User: The target is a probable nicotinate-nucleotide adenylyltransferase, an enzyme of NAD synthesis, and the design is a 64-residue minibinder.

Target: MPVPFPSPSPSTPGCGRRLGLFGGSFDPIHKGHLAAARAAQEAFGLDRVVFVPAARPPHKPDLELAPEADRLEMVRLAVASEPSWSVCDLEFDRPGPSYTMDTVEQLRARAGEDEEASIWLLIGADNLPGLVGWHRVEELLEAVRPIVIRRAGEDHELPPELEQGLSTGVLERLREGVLSLPPAPGRSTDLRAALRAGDRAPEDLPEAVGEYIRQRGLYGGL

Starting binder: MELTDEEKLDLTFEKLKEELGEEKFKRTMEDLYDSGILNELQYYFYQMSVDEQVEFLKKIFGKR

Co-folded model of the target and the binder:
Amino acid sequence: MPVPFPSPSPSTPGCGRRLGLFGGSFDPIHKGHLAAARAAQEAFGLDRVVFVPAARPPHKPDLELAPEADRLEMVRLAVASEPSWSVCDLEFDRPGPSYTMDTVEQLRARAGEDEEASIWLLIGADNLPGLVGWHRVEELLEAVRPIVIRRAGEDHELPPELEQGLSTGVLERLREGVLSLPPAPGRSTDLRAALRAGDRAPEDLPEAVGEYIRQRGLYGGL
Amino acid sequence: MELTDEEKLDLTFEKLKEELGEEKFKRTMEDLYDSGILNELQYYFYQMSVDEQVEFLKKIFGKR
Repeated sequence: MPVPFPSPSPSTPGCGRRLGLFGGSFDPIHKGHLAAARAAQEAFGLDRVVFVPAARPPHKPDLELAPEADRLEMVRLAVASEPSWSVCDLEFDRPGPSYTMDTVEQLRARAGEDEEASIWLLIGADNLPGLVGWHRVEELLEAVRPIVIRRAGEDHELPPELEQGLSTGVLERLREGVLSLPPAPGRSTDLRAALRAGDRAPEDLPEAVGEYIRQRGLYGGL
Repeated sequence: MELTDEEKLDLTFEKLKEELGEEKFKRTMEDLYDSGILNELQYYFYQMSVDEQVEFLKKIFGKR
């Protein structure tokens, strides 16, 4: 059974001390997500990575999307073979808007007595243009070490509006965390479109996730 | 007469759909959902007018 929050390890310095936190819709999770988590884990020495499926936004157009329970199960299946990876459903139980700072605060509270533990937040570079407006963003980026995931072909420069909206210390943390990925497969939008069009085994899905999608009839492109 | 946050967002999506067309609008909305941006930006985004919301979303997603 995956652990929703990291448990402190008894007195082993460095082990379990760099916790990767990877939020996303995961609708569905795909090999690109797994590749990003692995690359971040290797580049920054993360001892564990916790996948946190996002709560649904309060308003969305009529989209054929998977229920939260199925998204959670798909993540569990995708990470099952990785002992250092786990999934957390923390955001599904919170009332009101679900902010990353709230997740970090809850994880900090559970880590409590391990002052050497650090949270490393994986952020897709496509989130950067809006980052200034994130809930309590200065506090968040002081509380975590950001890992900025840039896919192949994306601009290596931070958006200029960040320099006007964030403190110098926070900007330095972002720049230090930039990680450029080699080309990696998958976007959830493209996978949903392929599944709706009848592709029964898109290459970018982990095998267990694809089997679950077929068994559950998700993304009803049958 | 002032619009609620939900009423503004409905108008924003209607206007975005008119500007992008049905297919690109649907893809944009799925990308927006997958990004998680609306969850993080709720207070900041809802301070914008409808026109500002449309331009913000086009800036983030419309160049793809």

What is the site like?

Reply: It spans a proline-rich target loop around Pro57 and His59, a patch around Thr100 and Trp134, and a charged stretch from Arg187 to Arg192. Every structure and binding effect here is computed, not measured.

User: The first mutant combines Arg27Tyr, Asn39Trp and Arg64Tyr in the binder. What happens?

Reply: Arg27 forms a salt bridge with target Asp190, Asn39 hydrogen-bonds to the backbone of target Ala55, and Arg64 lies near target arginines. The mutant is predicted to weaken binding and has no reliable placement. Aromatic rings may suit these polar positions poorly, though no single mutation can be blamed.

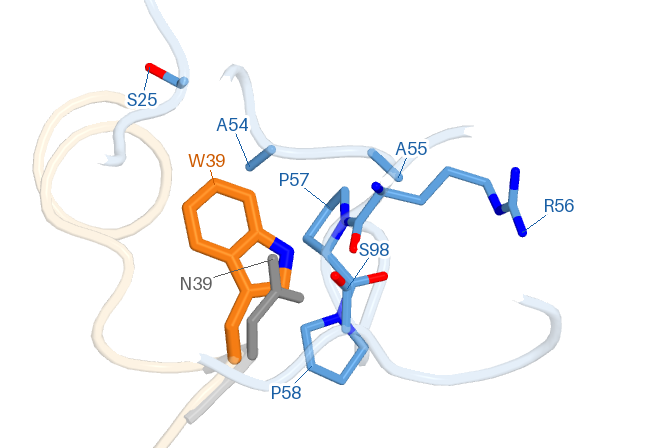
Asn39Trp near target Ala55 and Pro57, with the old side chain gray, the new one orange and target residues blue. In every panel, a dashed line is a polar contact in that particular model; some don't hold up in repeat predictions, and the text doesn't count them.

User: What about Leu38Gln, Glu40Gln and Phe56Ile?

Reply: In helix 3, Leu38 grazes target Pro57 and His59, while Glu40 hydrogen-bonds to target Thr100. Phe56, in helix 4, rests on target Gly130. This mutant comes out behind in the prediction. Its position on the target is uncertain, so contacts cannot explain why.

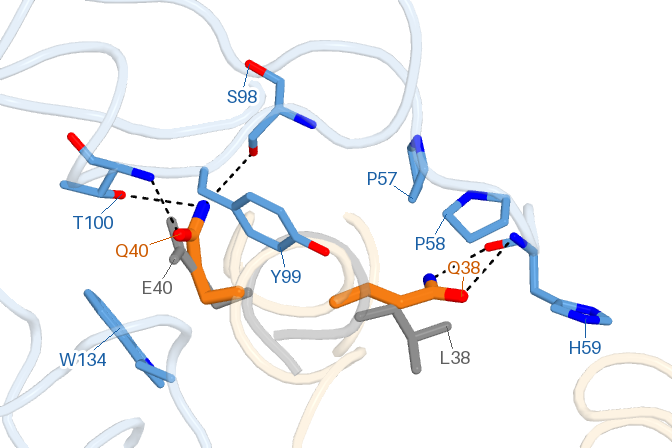
Glu40Gln and Leu38Gln with target Pro57, His59, Thr100 and Trp134.

User: And Tyr46Glu alone?

Reply: Tyr46, in helix 3, only brushes target Pro58. The mutation is predicted to strengthen binding and enters the baseline. Glu46 makes no lasting target contact, but binder Phe25 now meets target Pro61, and binder Ile37 meets target Gly130. The benefit may be indirect, through how the binder sits.

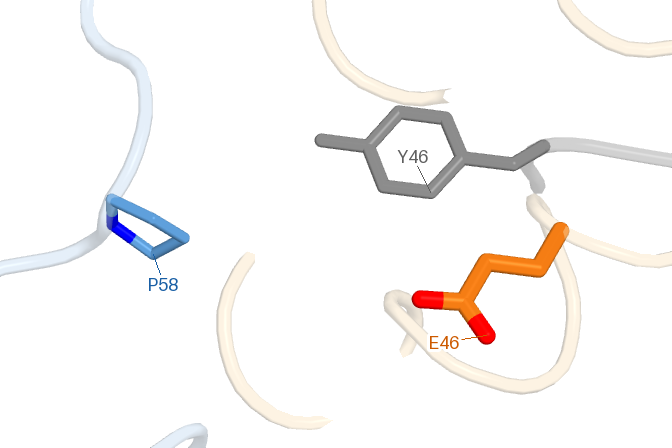
Tyr46Glu beside target Pro58.

User: How do Asp31Ala, Tyr33Met and Leu41Phe fare?

Reply: In helix 2, Asp31 pairs with target Arg187 and hydrogen-bonds to target Thr189, while Tyr33 lies against target Pro57. Leu41 covers target Gly133. The set is expected to hurt greatly, and no dependable pose emerges. Alanine cannot supply Asp31's polar bonds, which is one plausible cause among the three changes.

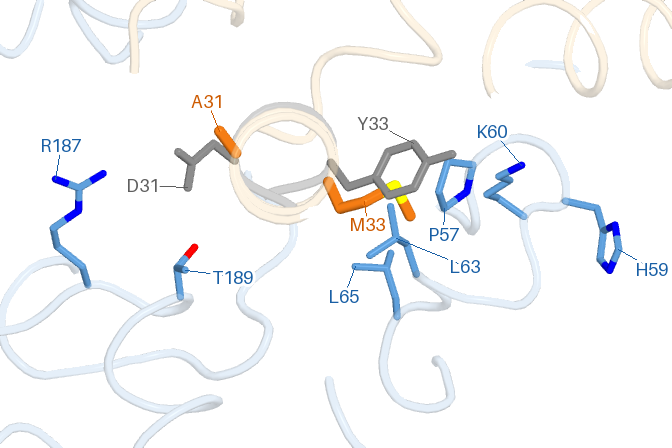
Tyr33Met and Asp31Ala with target Pro57, Arg187 and Thr189.

User: What do Asp5Asn, Leu9Phe and Met29Ile do?

Reply: In helix 1, Asp5 has no regular target partner and Leu9 touches target His59. Met29 sits against target Pro61 and Leu63. Predicted binding is about the same, so the baseline stays. Phe9 and Ile29 keep those partners, suggesting that both positions accept another hydrophobic shape.

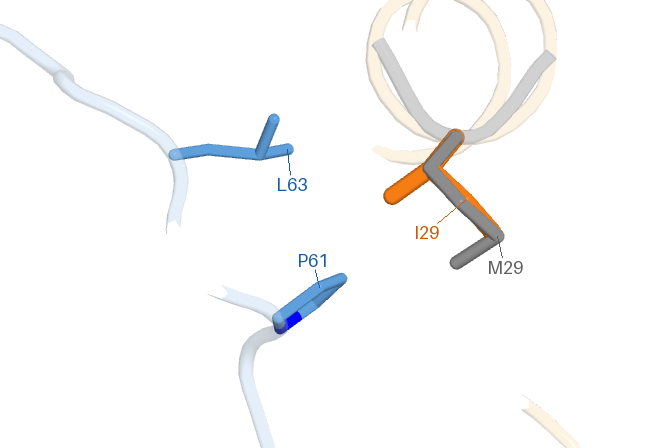
Met29Ile beside target Pro61 and Leu63.

User: Suppose Asp5Asn comes with Ile37Ser and Glu40Gln.

Reply: Asp5 makes no stable contact, Ile37 leans on target Gly130, and Glu40 bonds to target Thr100 and the backbone of target His135. The mutant comes out level in the prediction and is not kept. Ser37 hydrogen-bonds to target Asn127, and Gln40 preserves the glutamate's bonds. Position 40 apparently needs no charge, which points toward Leu38Gln or Phe56Ile in the earlier setback.

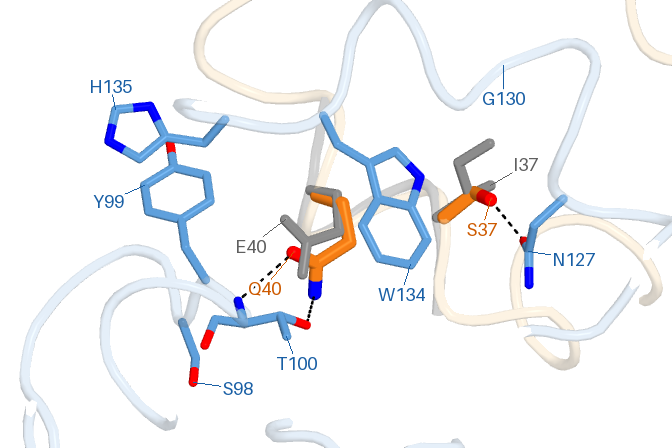
Glu40Gln and Ile37Ser with target Thr100, Asn127, Gly130 and Trp134.

User: What about just Phe13Tyr?

Reply: Phe13, in helix 1, nestles against target His59 and Pro61. The mutation is expected to make little difference, and the baseline stands. Tyr13 keeps the Pro61 contact and hydrogen-bonds to the His59 backbone. An exposed hydrogen bond may gain little because it replaces one with water.

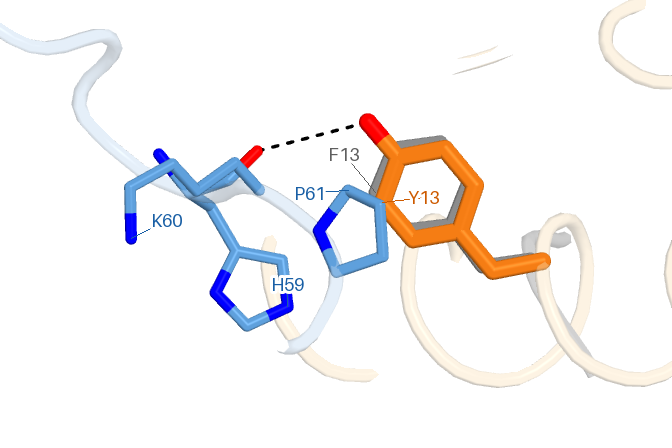
Phe13Tyr against target His59, Lys60 and Pro61.

User: And Phe13Met with Tyr33Leu and Ile60Val?

Reply: Phe13 contacts target His59 and Pro61, Tyr33 contacts target Pro57, and Ile60, in helix 4, contacts target Pro129. Together the mutations are predicted to weaken binding. Leu33 and Val60 retain their partners, but Met13 only skims target Lys60, and binder Phe25 and Met29 also leave Pro61. Uncovering that proline may be the cost.

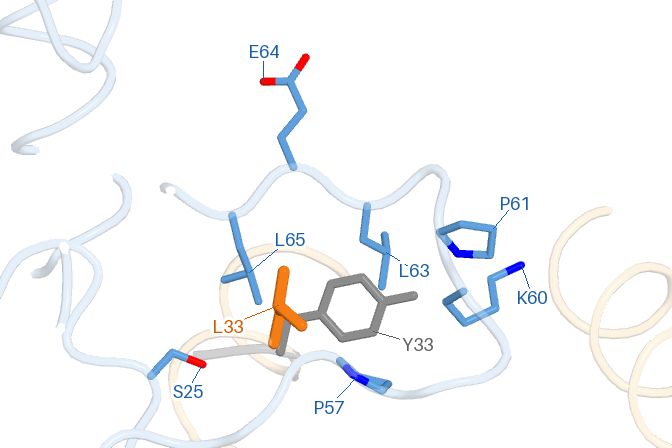
Tyr33Leu among target Ser25, Pro57, Leu63 and Leu65.

User: How does the combination of Phe13Tyr, Glu40Gln and Lys63Ser do?

Reply: Phe13 sits on target His59 and Pro61, Glu40 bonds to target Thr100, and Lys63, in the binder's tail, touches target Pro129. This mutant comes out ahead in the prediction and becomes the baseline. Tyr13 stays on Pro61, Gln40 keeps its bonds, and Ser63 still meets Pro129. Binder Arg64 gains a hydrogen bond to the backbone of target Asp126. The tail may settle better, but Lys63Ser is not isolated, so credit belongs to the combination.

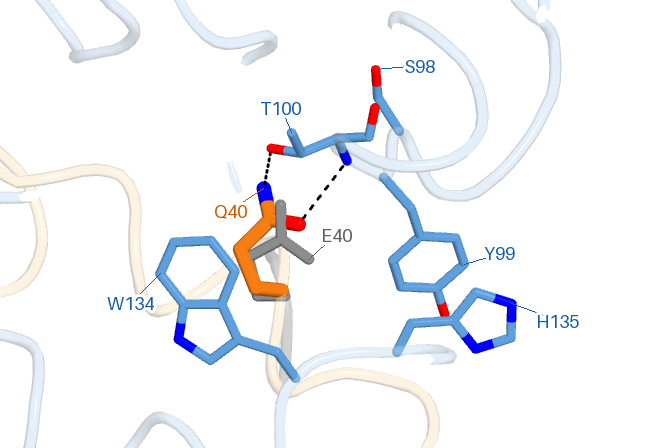
Glu40Gln with target Thr100, Trp134 and His135.

User: From there, what about Met29Ile, Gln40Gly and Gln42Trp?

Reply: Met29 touches target Pro61, Gln40 bonds to target Thr100 and lies against target Trp134, and Gln42 fits against target Pro58 and Pro97. The mutant falls far behind in the prediction, with no trustworthy pose. Since Ile29 is tolerated earlier, the likelier causes are glycine, which removes the bonding side chain and can loosen a helix, or tryptophan crowding the prolines.

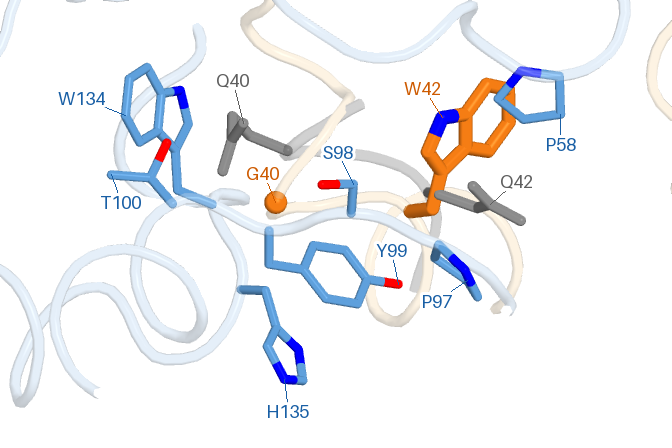
Gln40Gly and Gln42Trp laid onto the baseline's pose, near target Pro58, Pro97, Thr100 and Trp134.

User: Does Lys24Arg matter?

Reply: Lys24, in helix 2, has no consistent target contact. Predicted binding is essentially unchanged, and the mutation is dropped. Arg24 finds no partner either and carries the same charge, which probably explains the indifference.

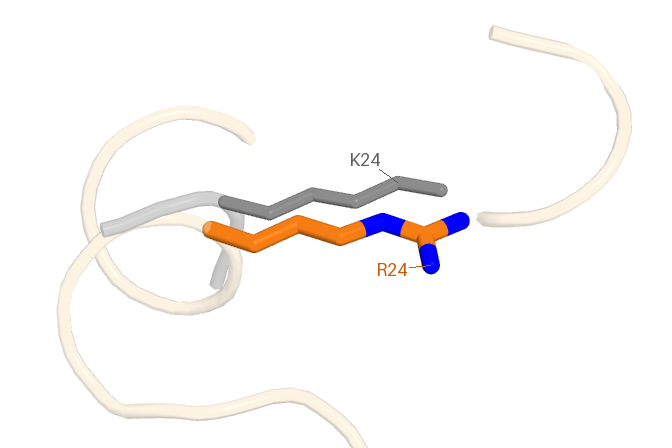
Lys24Arg, with no target residue close enough to be drawn.

User: What about Ile37Ser by itself?

Reply: Ile37 now lies against target Asn127, Gly130 and Trp134. The mutation is expected neither to help nor to hurt appreciably, so the baseline holds. Ser37 hydrogen-bonds to Asn127, perhaps offsetting the lost hydrophobic contact.

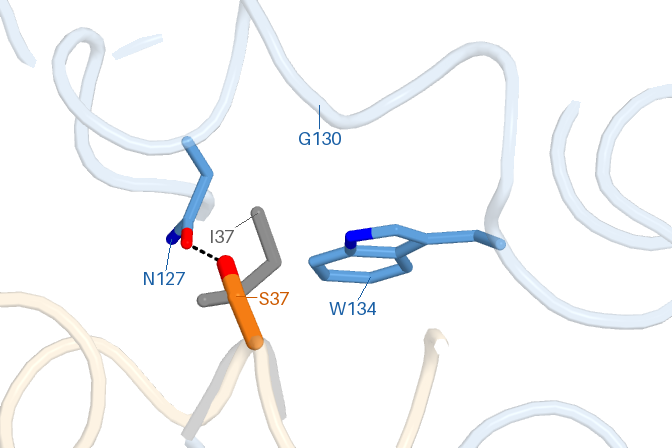
Ile37Ser beside target Asn127, Gly130 and Trp134.

User: And Leu9Tyr, Met29Lys and Asp31Glu?

Reply: Leu9 meets target His59, Met29 meets target Pro61, and Asp31 engages target Arg187 and Thr189. These mutations are expected to hurt. Tyr9 keeps its contact, and Glu31 keeps the salt bridge but loses the Thr189 hydrogen bond. Lys29 leaves Pro61, as do binder Tyr13 and Phe25. The charge may disrupt that hydrophobic cluster, and glutamate may be too long for Thr189.

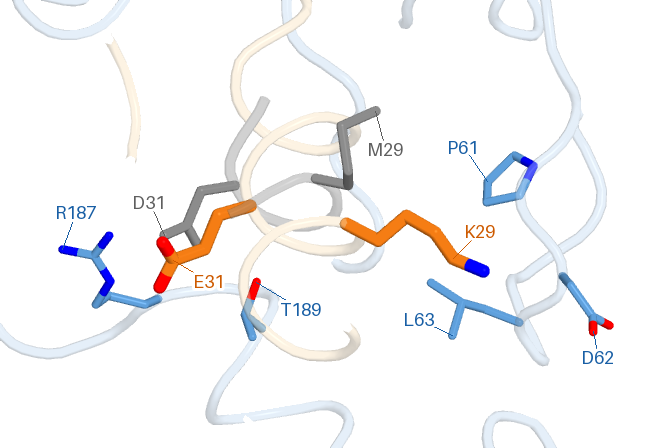
Asp31Glu and Met29Lys with target Pro61, Leu63, Arg187 and Thr189.

User: What happens with Asp5Asn, Thr28Glu and Ile37Ser?

Reply: Neither Asp5 nor Thr28, in helix 2, has a steady partner, while Ile37 touches target Asn127, Gly130 and Trp134. The mutant is predicted to strengthen binding, and all three mutations join the baseline. Ser37 now hydrogen-bonds to Trp134, binder Ile60 regains target Pro129, and binder Arg64 lets go of target Asp126. Asn5 and Glu28 remain without partners. Since Ile37Ser alone is neutral, the contacts do not clearly explain the gain.

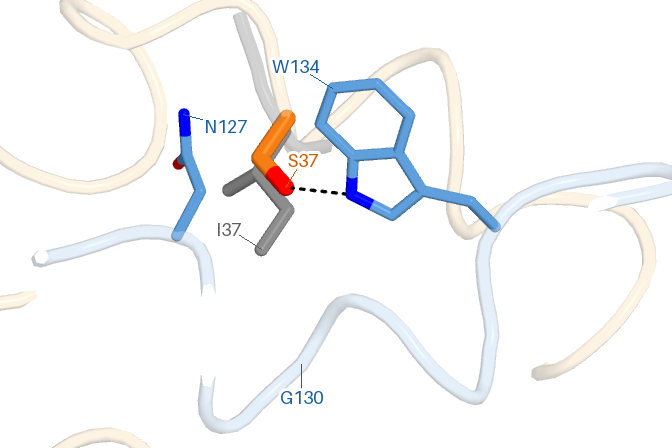
Ile37Ser with target Asn127, Gly130 and Trp134.

User: How about Leu38Tyr, Gln40Met and Ile60Met?

Reply: Leu38 rests on target Pro57, Gln40 bonds to target Thr100 and His135, and Ile60 covers target Pro129 and Gly130. The mutant is predicted to weaken binding sharply. Tyr38 adds a bond to the backbone of target His59, and Met60 keeps its partners. Met40 fills the same spot as glutamine but loses its hydrogen bonds, and binder Ser37 and Tyr43 lose bonds nearby. That loss is a likely cause, though Tyr38 might also shift the binder.

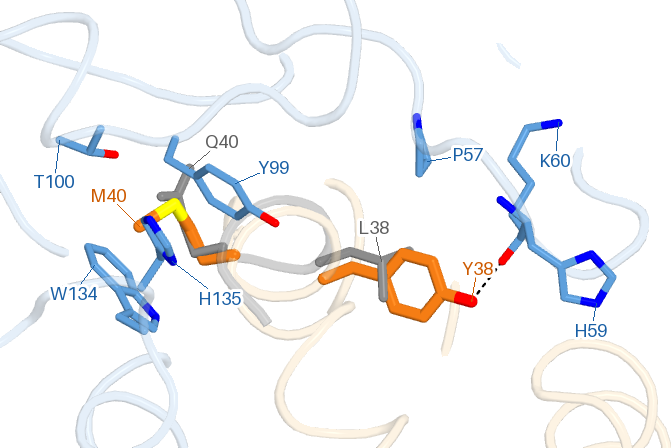
Gln40Met and Leu38Tyr with target Pro57, His59, Thr100 and Trp134.

User: And Glu30Gln, Leu38Phe and Phe56Leu?

Reply: Glu30, in helix 2, forms a salt bridge with target Arg192. Leu38 touches target Pro57, and Phe56 touches target Gly130. This mutant comes out well behind in the prediction. Gln30 keeps only a hydrogen bond to Arg192, Phe38 stays on Pro57, and Leu56 scarcely reaches Gly130. Both the lost charge and the smaller side chain at 56 could contribute.

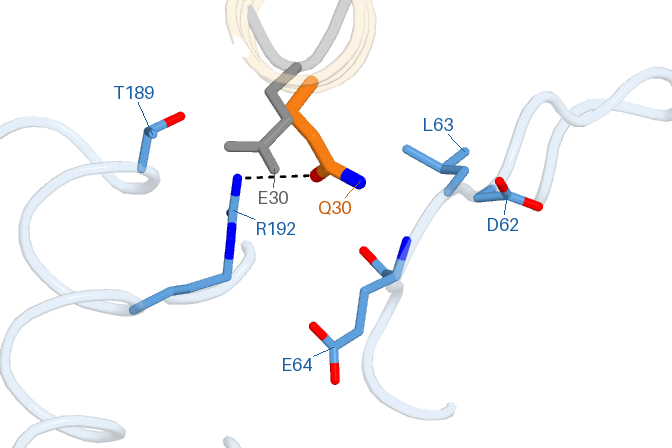
Glu30Gln near target Leu63, Thr189 and Arg192.

User: Which design is best overall?

Reply: The one carrying Asp5Asn, Phe13Tyr, Thr28Glu, Ile37Ser, Glu40Gln, Tyr46Glu and Lys63Ser. It comes out far ahead of the start in the prediction, with a confidently modelled interface.

Final binder: MELTNEEKLDLTYEKLKEELGEEKFKREMEDLYDSGSLNQLQYYFEQMSVDEQVEFLKKIFGSR

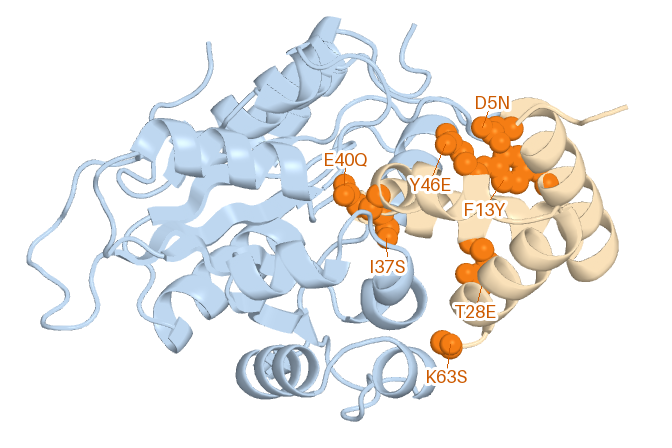
The whole final complex, with the target pale blue, the binder pale orange and side chains that differ from the start as orange spheres.

User: So what does this target want from a binder?

Reply: The predictions favor acidic residues at binder positions 30, 31 and 34, facing target Arg187, Thr189 and Arg192. They favor a hydrogen-bonding side chain at 40, glutamine or glutamate, against target Thr100, with Asn39 and Gln42 retained nearby. Target Pro61 suits an aromatic ring at binder 13 and hydrophobic residues at 25 and 29. The best design also keeps binder Tyr33 and Leu38 on target Pro57, and binder Phe56 on target Gly130. Positions 9 and 37 are more forgiving, and glutamate is preferred to tyrosine at 46.

The predictions argue against removing the helix 2 acids, putting charge at 29, losing polarity at 40, shrinking 56 or placing bulky rings at 39 and 42. Each warning comes from mutants with several changes, so it is an inference about that position.